Interviewer: The target is a rhodanese domain-containing protein from a Gammaproteobacteria bacterium: MSDVQNWDPTLYTLGQTHRDLLNLVVANTTDNQLQLTLEQLDSLRAIFLIDARTWTEFASDKKDAEVVSWIKLFTLCPEQYSGFDREDDSPVIALVRVLRLRGGYPTYLTAWIKQHSTNRFLPHGSLADRLSKN

The starting nanobody, numbered sequentially rather than by an antibody scheme, is: QVQLQESGGGSVQAGGSLRLSCVASGSTSSIFLMDWYRQAPGKQRELVAGILPNGAASYGDFVKGRFTISRDNAKNTVYLQMDSLKPEDTAVYYCAALTISPGSPFSLYWGHGTQVTVSS

The predicted pose of the binder on its target:
Amino acid sequence: MSDVQNWDPTLYTLGQTHRDLLNLVVANTTDNQLQLTLEQLDSLRAIFLIDARTWTEFASDKKDAEVVSWIKLFTLCPEQYSGFDREDDSPVIALVRVLRLRGGYPTYLTAWIKQHSTNRFLPHGSLADRLSKN
Amino acid sequence: QVQLQESGGGSVQAGGSLRLSCVASGSTSSIFLMDWYRQAPGKQRELVAGILPNGAASYGDFVKGRFTISRDNAKNTVYLQMDSLKPEDTAVYYCAALTISPGSPFSLYWGHGTQVTVSS
């Protein structure tokens, strides 16, 4: 095996290191203004690119309030920083679906998301995405 | 420990093209994201593009489809194809690698930069 083939596929899963980063950034957010170091910004951009199935699995065993805080974080990131444009591939959509399916989605959150995002697919995704769920 | 080496910079007239390369060496199996950033004199360093090993990519707002990031996993190399270059693209371009290890925080490594100069 050549050294030049060393991209580890387990690095694309989400785990405790990613959870710690998310919760640190959430804790440092004041008045919906993110305070990201360049390292944190680059890290969030990387995990923002991770697919919906992985986000769904990661959130499945996390408390509602924790998942809500990540929904808010990823609603704010594209509005305040470059490099977060995913339209209907945003992690927010997967995380919202997790909460809705388990009865943990707060009644206020849809309005909050629409007030803080210009992404027309948030929070529910495209109509095609919503219908394919059935 | 990751070392990054950029190449492909130089001078070109407006409307021209350049292709930057960045070769990663060292602990490359820990690399999660490869990026290009740029910094013009008197300005803050800004995102140009970033790419995951599976090809998922993001771009800075100013790119507007003019640049394309790609990667060759077999060579541990990331590329930036820059087309329709403008004098405003004149900057030092930096390769960056974001690494992650089990139980460790993210670490960001930087190359030395390569100069791109676009004349009118």
């Amino acid at each position: 095996m050549s050294d030049v083939q060393n991209w580890d596929p387990t690095l694309y899963t989400l785990g405790q290191t990613h959870r710690d980063l998310l919760n640190l950034v959430v804790a440092n957010t004041t008045d919906n203004q993110l305070q990201l170091t360049l390292e944190q910004l680059d890290s969030l951009r990387a995990i923002f690119l991770i697919d919906a199935r992985t986000w769904t699995e990661f959130a499945s065993d996390k408390k509602d309030a924790e998942v809500v805080s990540w929904i808010k974080l990823f609603t704010l990131c594209p509005e305040q920083y470059s490099g977060f444009d995913r339209e209907d591939d945003s992690p927010v959509i997967a995380l919202v679906r997790v909460l809705r399916l388990r009865g943990g989605y707060p009644t206020y959150l849809t309005a909050w998301i629409k007030q803080h995002s210009t992404n027309r697919f948030l929070p529910h995704g495209s109509l095609a995405d919503r219908l394919s769920k059935n | 420990q990751v070392q990054l080496q950029e190449s492909g910079g130089g001078s070109v007239q407006a409307g021209g093209s350049l292709r930057l390369s960045c070769v990663a060496s060292g602990s490359t199996s820990s690399i999660f994201l490869m990026d290009w950033y740029r910094q013009a004199p008197g300005k803050q360093r800004e995102l140009v593009a970033g790419i995951l090993p599976n090809g998922a990519a993001s771009y800075g707002d100013f790119v507007k489809g003019r640049f394309t990031i790609s990667r060759d996993n077999a060579k541990n190399t990331v590329y930036l194809q820059m087309d329709s270059l403008k004098p405003e693209d004149t900057a030092v371009y930096y390769c960056a690698a974001l690494t992650i290890s089990p139980g460790s925080p993210f670490s960001l490594y930087w190359g030395h930069g390569t100069q791109v100069t676009v004349s009118s």

Where do they meet?

Designer: The nanobody's CDR loops and framework cover the target's helical stretch from Leu38 to Leu49, along with Trp7, Tyr12, His18 and the Ser82–Gly83 loop. The structures and binding effects are all computed estimates that only experiments could confirm.

Interviewer: The first candidate is S30R/I100V. What happens?

Designer: Ser30 in CDR1 grazes target Leu11, and Ile100 in CDR3 rests on target His18. The calculation has no real preference. Arg30 forms a salt bridge with target Asp8 and Val100 moves to Leu11, but binder Tyr37 loses its hydrogen bond to target Arg45, so gains and losses may cancel.

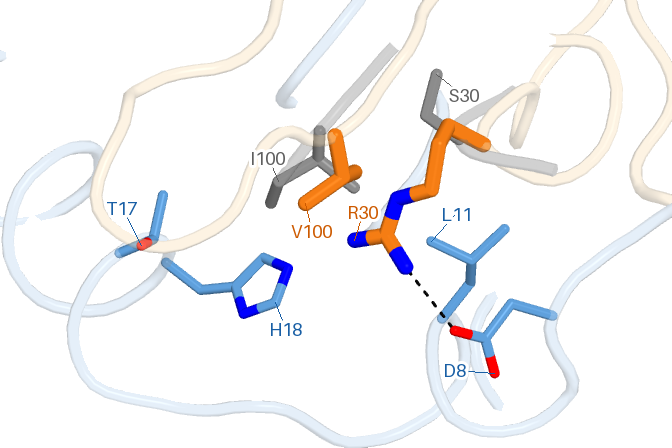
S30R/I100V near target Asp8, Leu11 and His18, with old side chains gray, new ones orange and target residues blue. The close-ups each come from a single predicted structure, whose polar contacts are dashed; only those that persist from model to model count as bonds in the text.

Interviewer: What about N54W/L108W?

Designer: Asn54 in CDR2 brushes target Tyr12. Leu108 in CDR3 lies against target Leu38, Glu39 and Asp42, with a backbone hydrogen bond to Glu39. The pair is strongly disfavored, and no reliable binding geometry emerges. Either tryptophan could be too bulky.

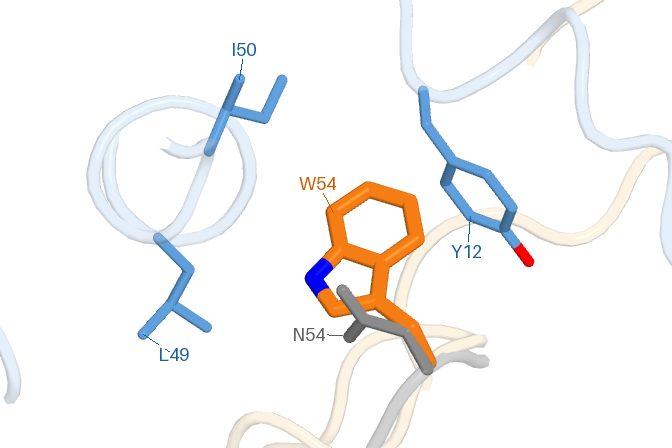
N54W overlaid on the parent's pose, near target Tyr12, Leu49 and Ile50.

Interviewer: And S58F alone?

Designer: Ser58 in CDR2 touches target Gly83. This candidate is a better predicted binder and becomes the parent sequence. Phe58 keeps that contact and reaches target Arg45 and Leu49, probably covering nonpolar surface that serine is too small to reach.

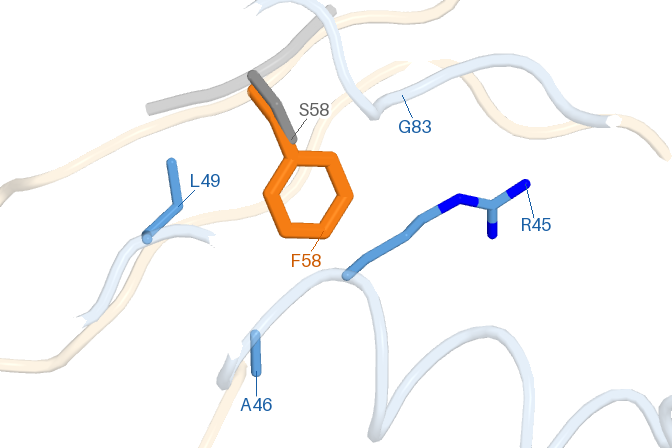
S58F with target Arg45, Ala46, Leu49 and Gly83.

Interviewer: How does D35H/S107Y compare?

Designer: Binder Asp35 sits near the like-charged target Asp42, while Ser107 in CDR3 skims target Glu39. The calculation disfavors the pair. His35 hydrogen-bonds to Asp42, Tyr107 stays peripheral, and binder Gly103 gains a backbone hydrogen bond to target Thr17. Those contacts don't explain the decline.

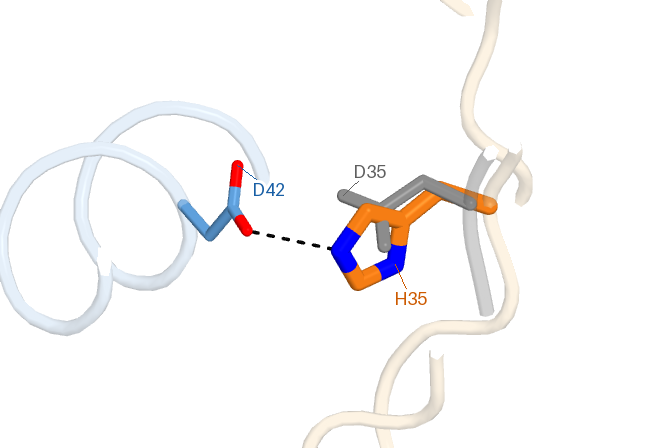
D35H beside target Asp42.

Interviewer: What does S29A/L108R do?

Designer: Ser29 in CDR1 lightly touches target Asp8 and Leu11, and Leu108 holds target Leu38 and Glu39. The result is a much poorer predicted binder. Ala29 remains marginal. Arg108 makes a salt bridge with target Asp42 but gives up leucine's contacts, and binder Leu33 and Leu98 lose Asp42. The charge pair seemingly cannot repay the lost packing.

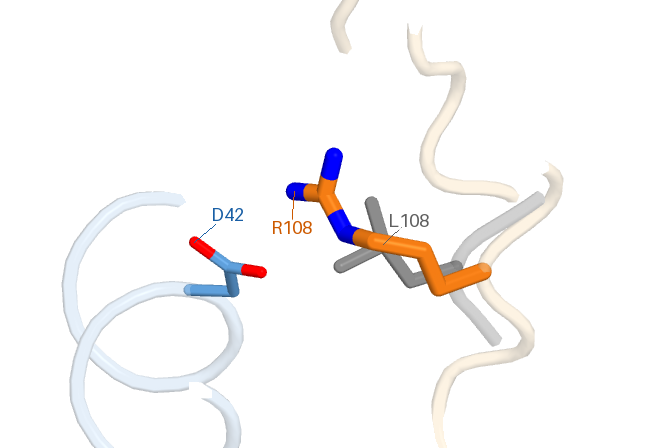
L108R near target Asp42, with the old binder overlaid on the new pose.

Interviewer: Take F58W/L98E.

Designer: Phe58 covers target Arg45, Leu49 and Gly83, and Leu98 in CDR3 meets target Asp42 and Ser43. This is heavily disfavored, with no dependable pose. Glutamate may be repelled by Asp42, though the larger tryptophan could also contribute.

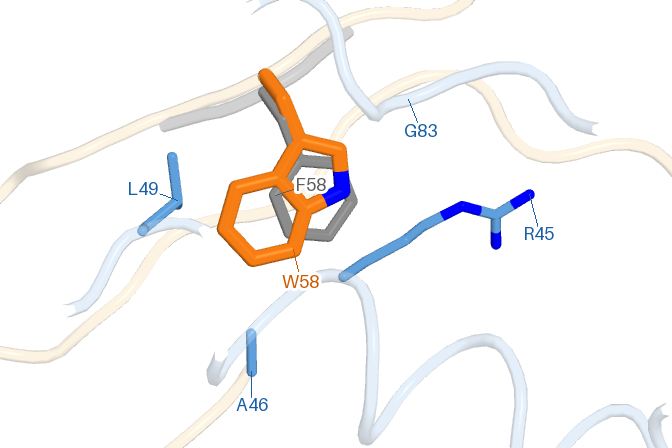
F58W overlaid on the parent's pose, near target Arg45, Ala46, Leu49 and Gly83.

Interviewer: And F32L/L98E?

Designer: Phe32 in CDR1 nestles against target Leu11, Ala46 and Ile47, with Leu98 again by Asp42 and Ser43. This too is a far poorer predicted binder, and its placement is uncertain. The shared Glu98 is a suspect, but neither candidate isolates it.

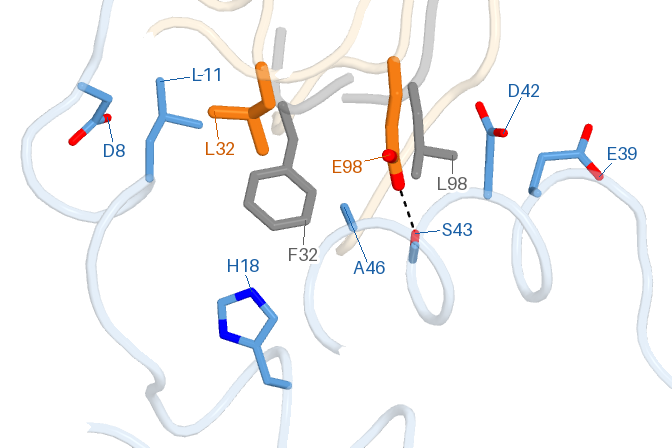
F32L/L98E with target Leu11, Asp42, Ser43 and Ala46.

Interviewer: How about D35Y/Y59V?

Designer: Asp35 faces target Asp42, and Tyr59 in CDR2 just reaches target Ser82 and Gly83. The calculation strongly disfavors them and settles on no clear complex. Tyrosine might crowd the interface, or losing Tyr59 might unsettle CDR2.

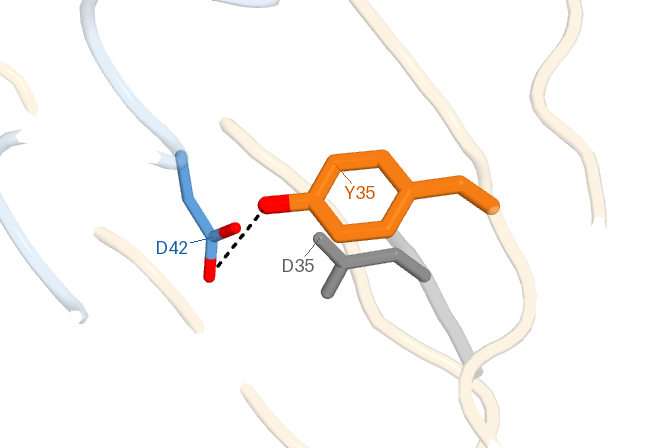
D35Y beside target Asp42.

Interviewer: What comes of F58I/L108Y?

Designer: Phe58 lies over target Arg45, Leu49 and Gly83, and Leu108 over target Leu38 and Glu39. Together the mutations give a much poorer predicted binder without a trustworthy pose. Both remain hydrophobic, which suggests shape matters at one or both positions.

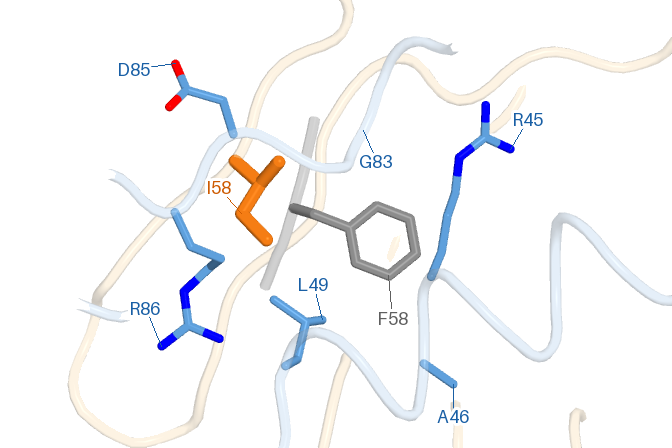
F58I near target Arg45, Leu49 and Gly83.

Interviewer: And L33F?

Designer: Leu33 in CDR1 contacts target Asp42 and Ala46. The candidate is neither favored nor disfavored. Phe33 adds target Arg45 and the pose shifts: binder Phe32 trades target Leu11 and Ile47 for Trp7, and binder Tyr37 loses its hydrogen bond to target Arg45. The ring apparently rearranges contacts without net benefit.

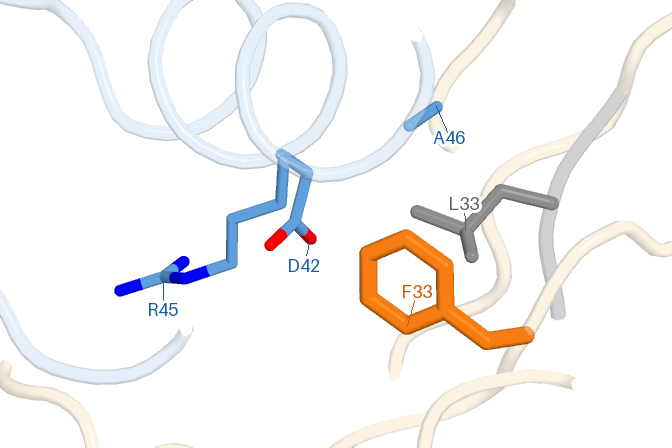
L33F with target Asp42, Arg45 and Ala46.

Interviewer: Consider F32L/L108R.

Designer: Phe32 sits against target Leu11, Ala46 and Ile47, and Leu108 against target Leu38 and Glu39. The pair is sharply disfavored, leaving the docking unresolved. Each mutation has already appeared in a poor combination, and both may weaken hydrophobic packing.

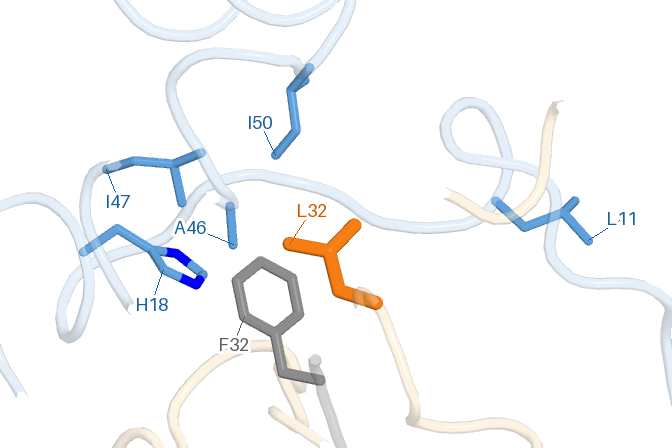
F32L near target Leu11, Ala46 and Ile47.

Interviewer: What of D35N/F106L?

Designer: Asp35 neighbors target Asp42, while Phe106 in CDR3 leans on target Leu21 and Ser43. We get a far poorer predicted binder with no credible pose. Asparagine removes the like charge at similar size, so either that charge is less harmful than it looks or losing the ring outweighs the relief.

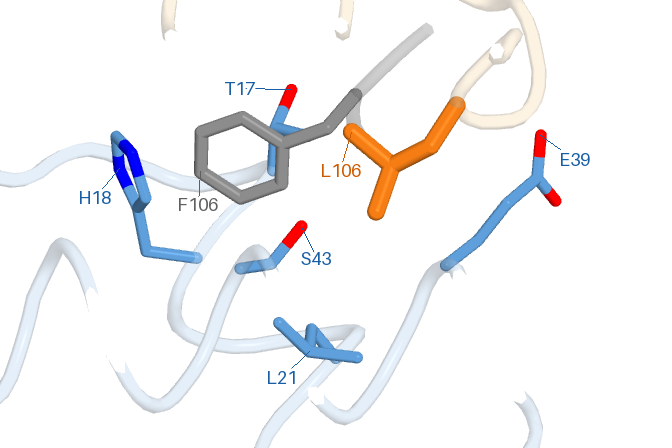
F106L near target His18, Leu21 and Ser43.

Interviewer: How does L52V/A56I fare?

Designer: In CDR2, Leu52 touches target Tyr12, Ala46 and Leu49, and Ala56 grazes Leu49. This one is a poorer predicted binder. Ile56 gains firmer contact with Leu49, but the shorter Val52 loses Ala46, which may matter more.

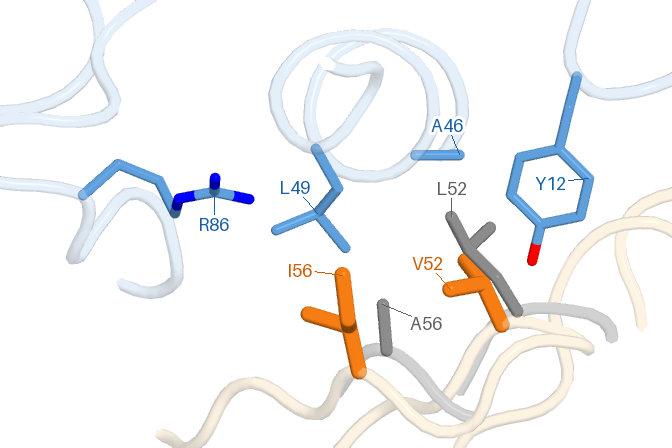
L52V/A56I with target Tyr12, Ala46 and Leu49.

Interviewer: And L52F/G103P?

Designer: Leu52 has those same partners, and Gly103 in CDR3 has no consistent one. The calculation favors this candidate, making it the parent sequence. Phe52 keeps target Ala46 and Leu49 and exchanges Tyr12 for Trp7, while Pro103 brushes target Thr17. The pose shifts, bringing binder Phe32 and Asn54 onto Trp7 as Phe32 leaves Leu11 and Ile47. Aromatic packing or a stiffer CDR3 could be responsible; their effects aren't separated.

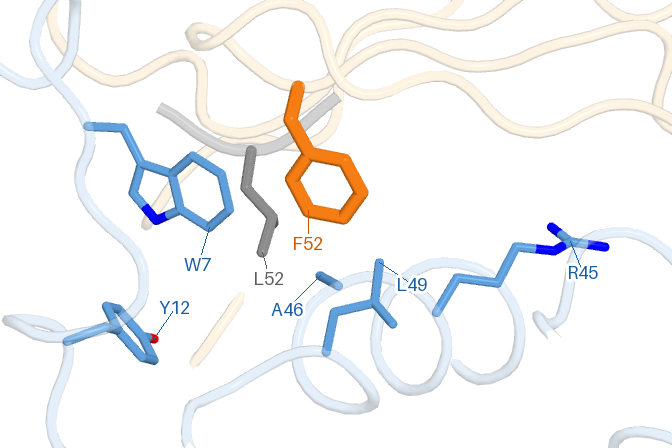
L52F with target Trp7, Tyr12, Ala46 and Leu49.

Interviewer: What happens with S30R/S104D?

Designer: Ser30 now has no stable target partner, and Ser104 in CDR3 skims target Thr17. The pair is strongly disfavored. Neither new side chain engages the target, and binder Phe32 and Phe52 both lose Trp7. An indirect effect, perhaps on loop shape, seems likely.

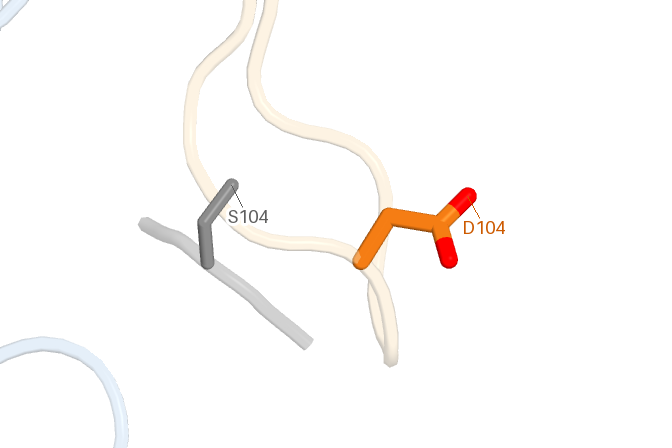
S104D with the old binder overlaid on the new pose and no target residue close enough to draw.

Interviewer: And L33Y/D35V?

Designer: Leu33 rests on target Ala46, with Asp35 near target Asp42. This is a much poorer predicted binder, with no well-defined pose. Phenylalanine was tolerated at 33 in an earlier parent, so tyrosine's hydroxyl or the nonpolar Val35 may be the difficulty.

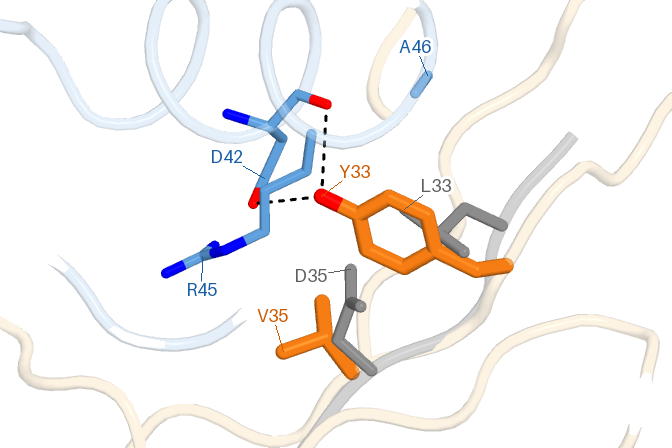
L33Y/D35V near target Asp42, Arg45 and Ala46.

Interviewer: How about S29G/S30R?

Designer: Ser29 grazes target Val4, and Ser30 makes no lasting contact. Predicted binding is essentially unchanged, so the parent sequence stays. Neither new residue holds the target, although binder Phe52 loses Trp7. That contact alone thus seems dispensable, and the tolerance of Arg30 points to Asp104 as the likelier problem earlier.

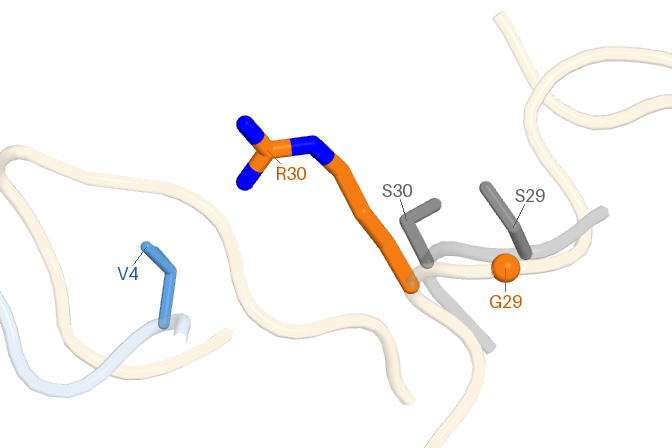
S29G/S30R near target Val4.

Interviewer: What does F52Y/S107G do?

Designer: Phe52 meets target Trp7, Ala46 and Leu49, and Ser107 lightly touches target Glu39. The calculation disfavors this by a wide margin. Tyr52 keeps Leu49 and hydrogen-bonds to the backbone of target Gly83, but leaves Trp7 and Ala46. Gly107 makes no steady contact, and binder Pro105 loses target His18 and Leu21. The hydroxyl may draw the ring away, while glycine may loosen CDR3.

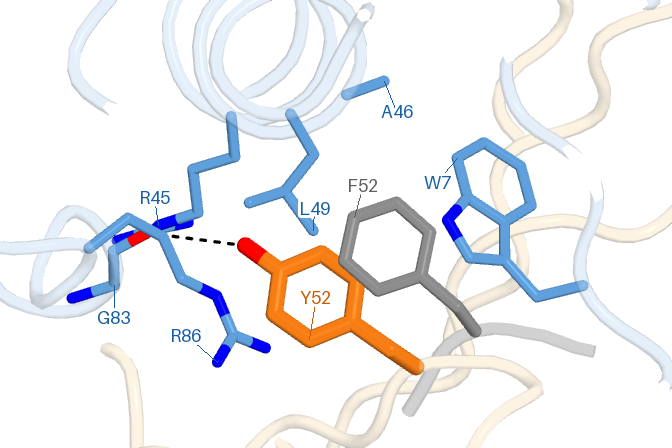
F52Y with target Trp7, Ala46, Leu49 and Gly83.

Interviewer: Which design comes out best overall?

Designer: The one carrying L52F/S58F/G103P, a far better predicted binder than the start, with a confidently modelled interface: QVQLQESGGGSVQAGGSLRLSCVASGSTSSIFLMDWYRQAPGKQRELVAGIFPNGAAFYGDFVKGRFTISRDNAKNTVYLQMDSLKPEDTAVYYCAALTISPPSPFSLYWGHGTQVTVSS

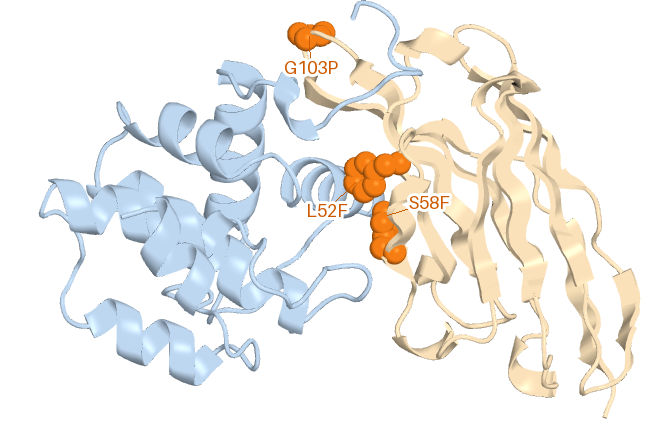
The final complex, with the target pale blue, the binder pale orange and the mutated side chains as orange spheres.

Interviewer: So what does this target want from a binder?

Designer: The predictions favor well-fitted hydrophobic side chains. Binder Phe32 and Phe52 share target Trp7 and Ala46, with Phe52 also reaching Leu49. Phe58, the only gain traced to a single mutation, covers target Arg45 and Gly83, and binder Tyr37 hydrogen-bonds to that arginine. In CDR3, the favored design has Pro103, with Leu98 against target Asp42, Pro105 on Thr17, His18 and Leu21, Phe106 on Ser43, Ala46 and Ile47, and Leu108 on Leu38 and Glu39.

They argue against acidic residues at binder positions 98 and 104, smaller side chains at 32, 52 and 106, tyrosine at 52, and replacing Leu108 or Asp35, despite the latter's like-charged neighbor. Those cautions all come from paired mutations, so individual blame is uncertain. Positions 29 and 30 look tolerant, and a new salt bridge or hydrogen bond is no guarantee of better predicted binding.